Q: The target is a phage tail assembly protein from Halomonas: MDEHGTPEYLTYSGDGHCDIELDRMVTLASGVEVGALRMREPTVEDQVRHDEAKGSEAAKEIATMAHLCEMSPDDIKRLPLKSYKRLQEAYQGFLL

The starting binder is a nanobody, numbered sequentially along its chain: EVQLVESGGGLVQAGGSLRLSCVASGIDISSVIMAWYRQPPGNERDWVATIVGKSTYYADSVKGRFTVSRDNAKNTLYLQMNSLEPEDTATYYCWDHRHRIWGQGTLVTVSS

The two are predicted to dock like this:
Amino acid sequence: MDEHGTPEYLTYSGDGHCDIELDRMVTLASGVEVGALRMREPTVEDQVRHDEAKGSEAAKEIATMAHLCEMSPDDIKRLPLKSYKRLQEAYQGFLL
Amino acid sequence: EVQLVESGGGLVQAGGSLRLSCVASGIDISSVIMAWYRQPPGNERDWVATIVGKSTYYADSVKGRFTVSRDNAKNTLYLQMNSLEPEDTATYYCWDHRHRIWGQGTLVTVSS
């Protein structure tokens, strides 16, 4: 946690992004390896897309995370659950 | 339409350096996951390096020798390759993870 209560692995920028450091390297669907992800700030349009999407709430959330991080739903599904929790925390930080 | 065009390949002696460029059009590379791959002769494409946000990641075989970077004003991705070895001989491709597209490739040949 930094001095403002933000986890040290989350860095919010003034340009509307959050850089998310992962606890380990992960391999995305294409074989691309990353140790960090980047999420853009959700908009009302993103919420509408989520609300109009079909599928379970889990599938809709995964699709939303993929969109915000410039990845595919398959990329999100490959993440360790601990890495995915960091994405959820980053998303919540945009809503505060 | 998204296009990626690699350049900067050539013949270089072992121990030498090259800088590869990948000029993108139809996308803004500053916001996406970009990567370099290489395909040695007669082999499959192997991941080399990734850039996401301000962070960079490298395959073990190139760590400390290769540096990926980008120039957002020129919409160009770079791969600086130092201390080149014959095993680095390959066609190098840039990859746009969001759009799932490759460039045409640029050949790097490292002679001993």
């Amino acid at each position: 946690m930094d001095e403002h209560g933000t986890p040290e692995y989350l860095t919010y920028s003034g340009d509307g992004h959050c850089d998310i450091e992962l606890d380990r390297m992960v391999t995305l669907a294409s074989g691309v390896e990353v140790g960090a992800l980047r999420m853009r700030e959700p908009t009302v349009e993103d919420q509408v897309r989520h609300d109009e999407a079909k599928g379970s709430e889990a599938a809709k959330e995964i699709a939303t995370m993929a969109h915000l991080c410039e990845m595919s739903p398959d990329d999100i599904k490959r993440l360790p659950l601990k890495s995915y929790k960091r994405l959820q925390e980053a998303y919540q930080g945009f809503l505060l | 339409e998204v296009q990626l065009v690699e350049s900067g390949g050539g013949l270089v002696q072992a121990g030498g350096s090259l800088r590869l460029s990948c000029v993108a059009s139809g996308i803004d590379i500053s916001s996406v996951i970009m990567a370099w791959y290489r395909q040695p002769p007669g082999n499959e494409r192997d991941w080399v390096a990734t850039i996401v946000g301000k962070s960079t990641y490298y395959a073990d075989s190139v760590k400390g020798r290769f540096t990926v970077s980008r120039d957002n004003a020129k919409n160009t991705l770079y791969l600086q390759m130092n201390s080149l070895e014959p095993e680095d001989t390959a066609t190098y491709y840039c990859w746009d993870h969001r759009h799932r597209i490759w460039g045409q490739g640029t050949l790097v040949t490292v002679s001993s």

Where do they meet?

A: The nanobody's framework and CDR2 lie along target residues 30 to 37, largely a strand, while CDR3 reaches target L28, E70, S72 and D75. Structures and binding outcomes alike are in silico predictions from a model, not measurements. Each candidate is compared with the parent, the best design so far.

Q: Would S55T in CDR2 count as an affinity-maturing change?

A: No, it sharply erodes predicted affinity. Binder S55 only grazes target A36, yet with threonine the model finds no reliable pose. So faint a contact doesn't explain the loss.

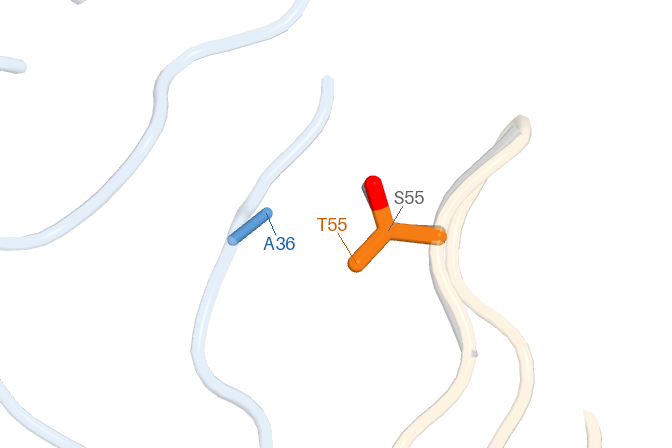
S55T near target A36, with the old side chain gray, the new one orange and target residues blue. The close-ups each come from a single predicted structure, whose polar contacts are dashed; the discussion ignores those that don't recur across predictions.

Q: Does I33W in CDR1 cost us any predicted binding?

A: Yes, a great deal. Binder I33 rests against target M71, a good hydrophobic pairing. Tryptophan leaves the placement uncertain, perhaps because its broad ring cannot fit there.

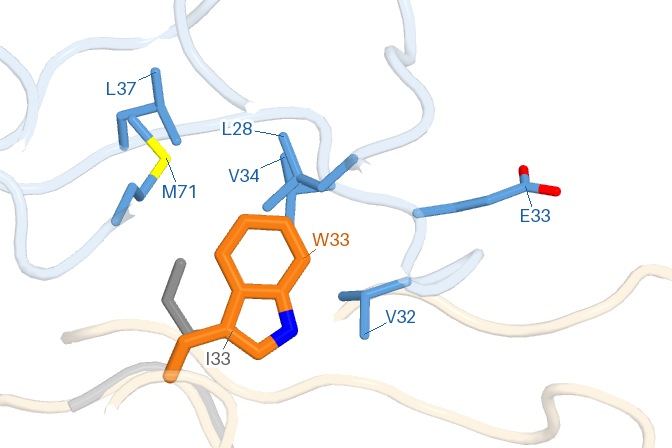
I33W among target L28, V34, L37 and M71.

Q: Does G53S/R98Y leave predicted affinity intact?

A: It actually increases it. In CDR2, G53 only skims target D19 and R38, whereas serine's hydroxyl hydrogen-bonds to D19. In CDR3, tyrosine trades arginine's salt bridge with target E70 for packing against E70 and M71. Binder R100 also loses its hydrogen bond to target S72 and salt bridge with D75. Neither change can be credited alone, and both enter the parent.

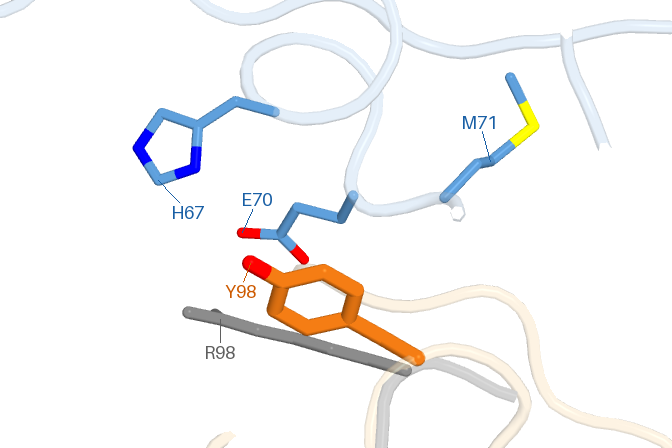
R98Y beside target H67, E70 and M71.

Q: Does V52G reduce predicted affinity?

A: Yes, severely. Binder V52, in CDR2, nestles against target V34 and L37. Glycine removes that hydrophobic side chain and loosens the backbone, which may be why no convincing complex emerges.

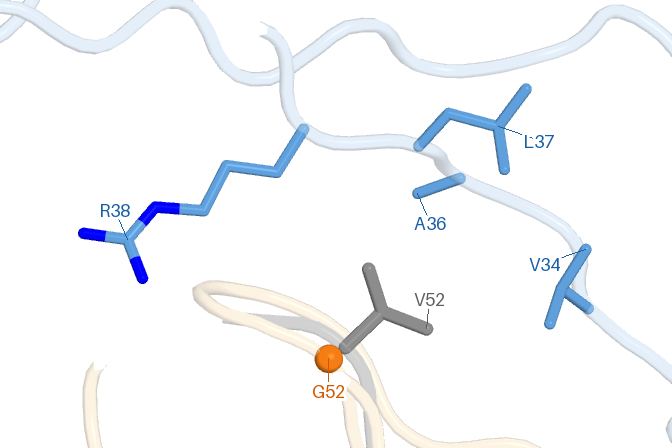
V52G near target V34, A36 and L37.

Q: If the parent acquired A35Y/H97I, which way would binding move?

A: Far downward, the model predicts, with no dependable pose. Binder A35, in CDR1, just brushes target V32, so tyrosine may lack room. H97, in CDR3, lies against target L28, V32 and D75 and hydrogen-bonds to D75, which isoleucine's side chain cannot do. Either change could be responsible.

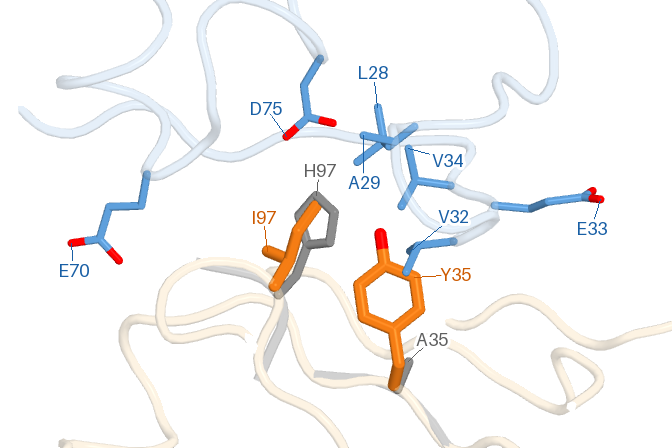
A35Y/H97I near target L28, V32 and D75.

Q: Would I33L/Y98I mature affinity?

A: No, predicted affinity falls steeply and the docking becomes doubtful. Binder I33 and Y98 both touch target M71, and Y98 also meets E70. The replacements are hydrophobic but differently shaped, so fit may be the problem, though their effects can't be separated.

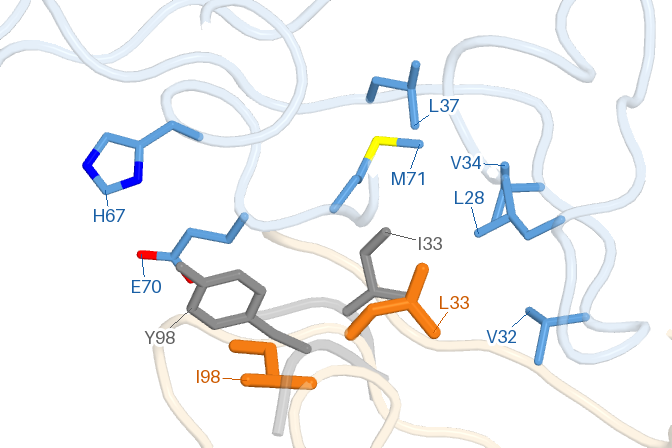
I33L/Y98I around target L37, E70 and M71.

Q: Is any binding expected to be lost with Y98W alone?

A: Yes, much of it. Tyrosine sits against target E70 and M71, but tryptophan yields no trustworthy arrangement. The larger ring may be hard to accommodate beside that loop.

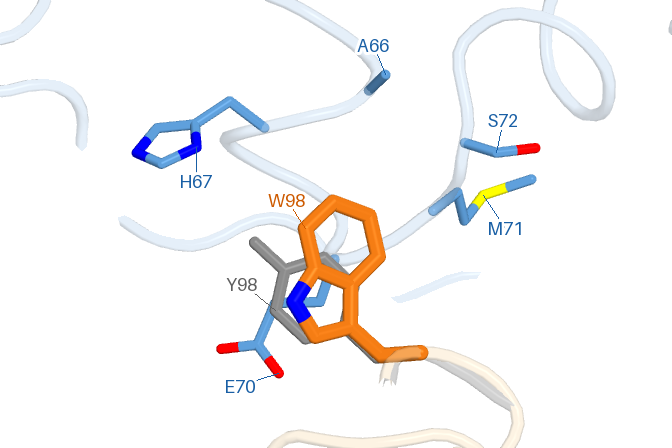
Y98W beside target H67, E70, M71 and S72.

Q: Does predicted affinity survive H97Y?

A: No, it drops heavily, and the binder has no settled position. Histidine both fits against target L28 and V32 and hydrogen-bonds to D75. Tyrosine can donate a hydrogen bond too, but its longer reach probably suits this spot poorly.

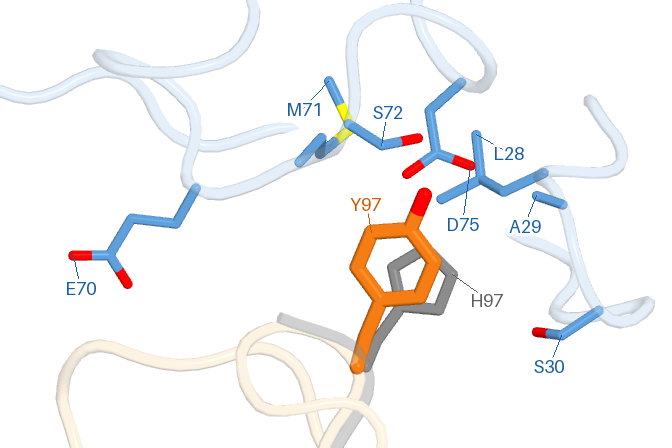
H97Y near target L28, S30 and D75.

Q: Does R100Y in CDR3 lower predicted affinity?

A: No, it raises it, and the change is kept. In this parent, binder R100 has no consistent contact with the target. Tyrosine lightly touches target A29, S30, S72 and D75. A stiffer, uncharged side chain may suit this edge, but such light contacts explain little.

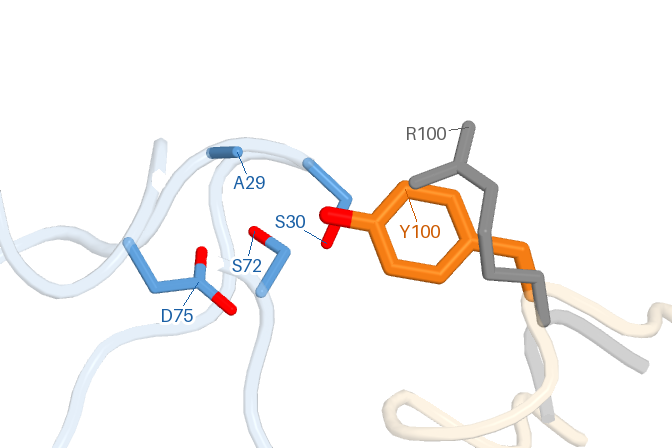
R100Y near target A29, S30, S72 and D75.

Q: Suppose the parent gains S31G/Y100N. Where does binding go?

A: Sharply down, by prediction, without a credible pose. Binder S31, in CDR1, grazes target R38 and E70, and Y100 has only the light contacts just described. Added loop flexibility or the missing ring could matter, but the contacts don't tell us which.

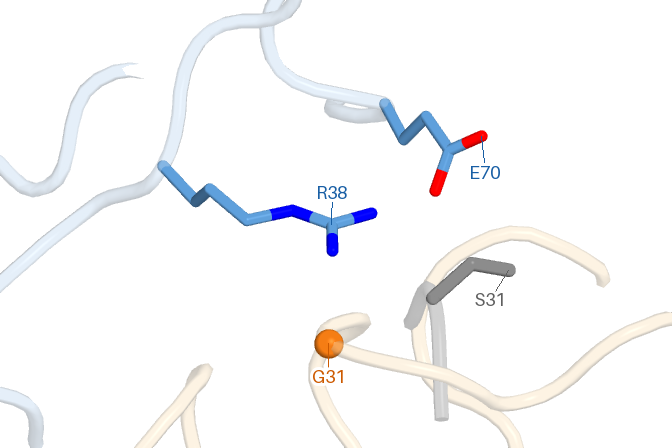
S31G near target R38 and E70.

Q: Is I33T an affinity-maturing change?

A: No, the model predicts a large loss and cannot place the binder with confidence. Threonine branches like isoleucine but is smaller and polar, so it is probably a poorer partner for target M71.

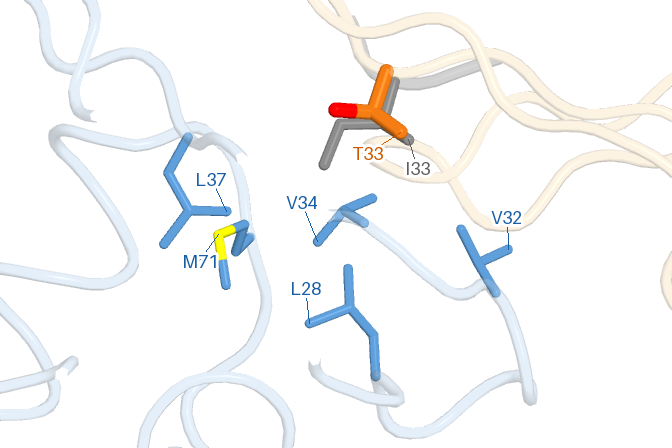
I33T among target L28, V34, L37 and M71.

Q: Does S31V cost anything in binding?

A: No, predicted binding improves, and this candidate becomes the parent. Where serine only brushed target R38 and E70, valine packs against both, plausibly using the nonpolar stretches of those charged side chains. The gain comes even though binder S30 loses a backbone hydrogen bond with target R38.

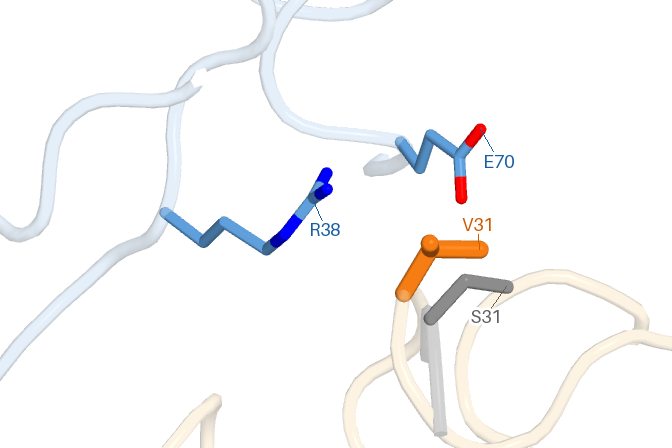
S31V beside target R38 and E70.

Q: Does V32G/Y98F leave affinity intact?

A: No, it is predicted to plunge, and the pose is unresolved. Binder V32, in CDR1, hardly meets target E70, though it may support its own loop. Phenylalanine keeps the ring that Y98 lays against target E70 and M71 but drops the hydroxyl. Neither change is isolated.

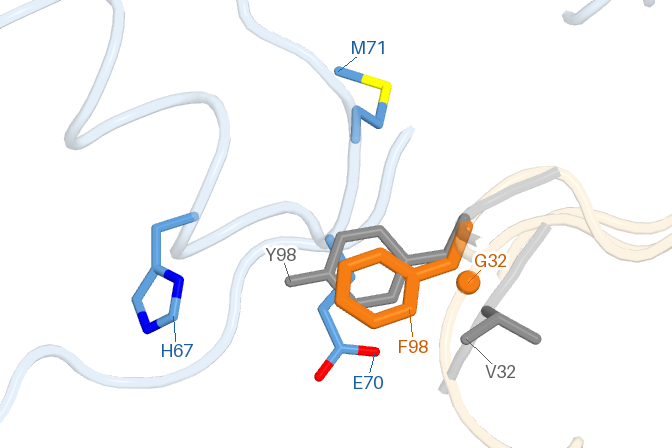
V32G/Y98F near target H67, E70 and M71.

Q: Does S30G/Y57L reduce the binder's predicted affinity?

A: Yes, greatly, with no clear binding mode. Binder S30, in CDR1, only skims target R38. Y57, in CDR2, covers target M25, V34 and G35 and hydrogen-bonds to the backbone of G35 and A36. Leucine has neither ring nor hydroxyl, making it the likelier cause, though the glycine may contribute.

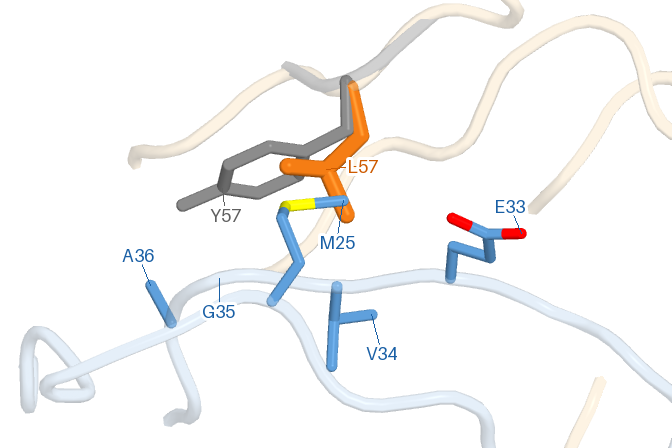
Y57L near target M25, V34, G35 and A36.

Q: If the parent took on Y98S, which direction would binding move?

A: Upward, the model predicts, and the change is retained. Serine gives up tyrosine's contact with target M71 but still sits against E70 and now hydrogen-bonds to its backbone. Elsewhere, binder V52 loses contact with target V34. A short polar side chain apparently serves better here than a ring.

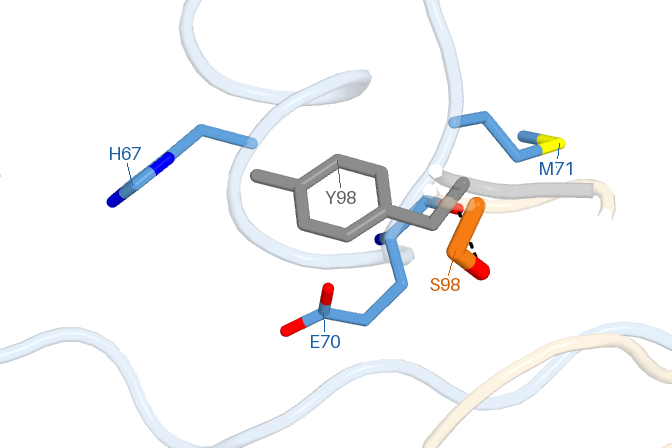
Y98S beside target H67, E70 and M71.

Q: Would I33Y mature affinity?

A: No, it badly erodes predicted affinity and leaves no reliable pose. Like tryptophan, tyrosine may be too bulky for the place isoleucine occupies against target M71.

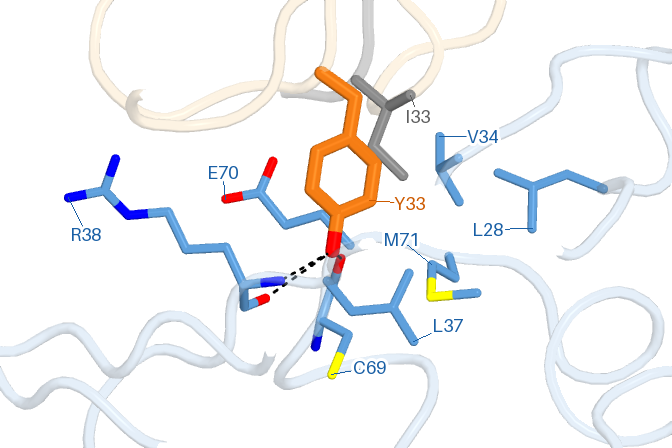
I33Y among target V34, L37, R38 and M71.

Q: Which design comes out best overall?

A: The one carrying S31V/G53S/R98S/R100Y. It is predicted to bind far better than the start, with a confidently modelled interface. Its sequence is: EVQLVESGGGLVQAGGSLRLSCVASGIDISVVIMAWYRQPPGNERDWVATIVSKSTYYADSVKGRFTVSRDNAKNTLYLQMNSLEPEDTATYYCWDHSHYIWGQGTLVTVSS

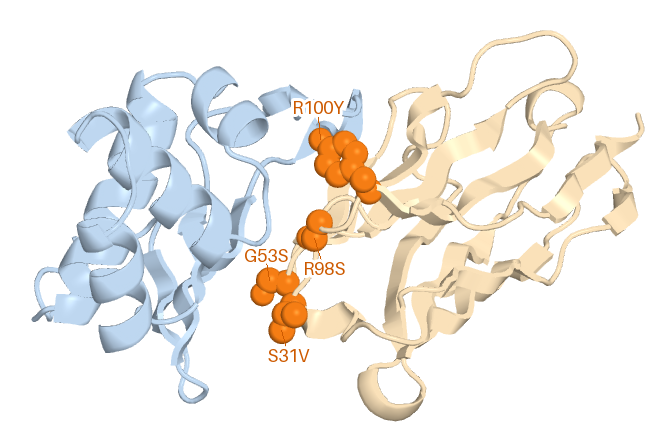
The final complex, with the target pale blue, the binder pale orange and side chains that differ from the start as orange spheres.

Q: What does this target want from a binder?

A: The predictions favor close packing and backbone hydrogen bonds along the target's strand. Binder Y37 bonds to the backbone of target S30 and V32, T50 to that of E33, and Y57 to that of A36. Binder W47 lies against target V32 and E33, and W95 meets target S30. Of these, only Y57 was varied, and never alone.

They also favor compact, branched hydrophobic side chains at binder 31, 33 and 52: valine against target R38, isoleucine against M71 and valine against L37. Well-placed polar groups complete the interface, with binder H97 bonding to target S30 and D75, S98 to the backbone of E70, and S53 to D19, although serine 53 was never tested on its own. Tyrosine is preferred to arginine at 100 despite having no firm contact, and the starting salt bridges appear dispensable.

The predictions argue against aromatic residues or threonine at binder 33, glycine at 52, threonine at 55, tyrosine at 97 and tryptophan at 98. Every candidate introducing glycine into CDR1 also fared poorly, though each carried a second change.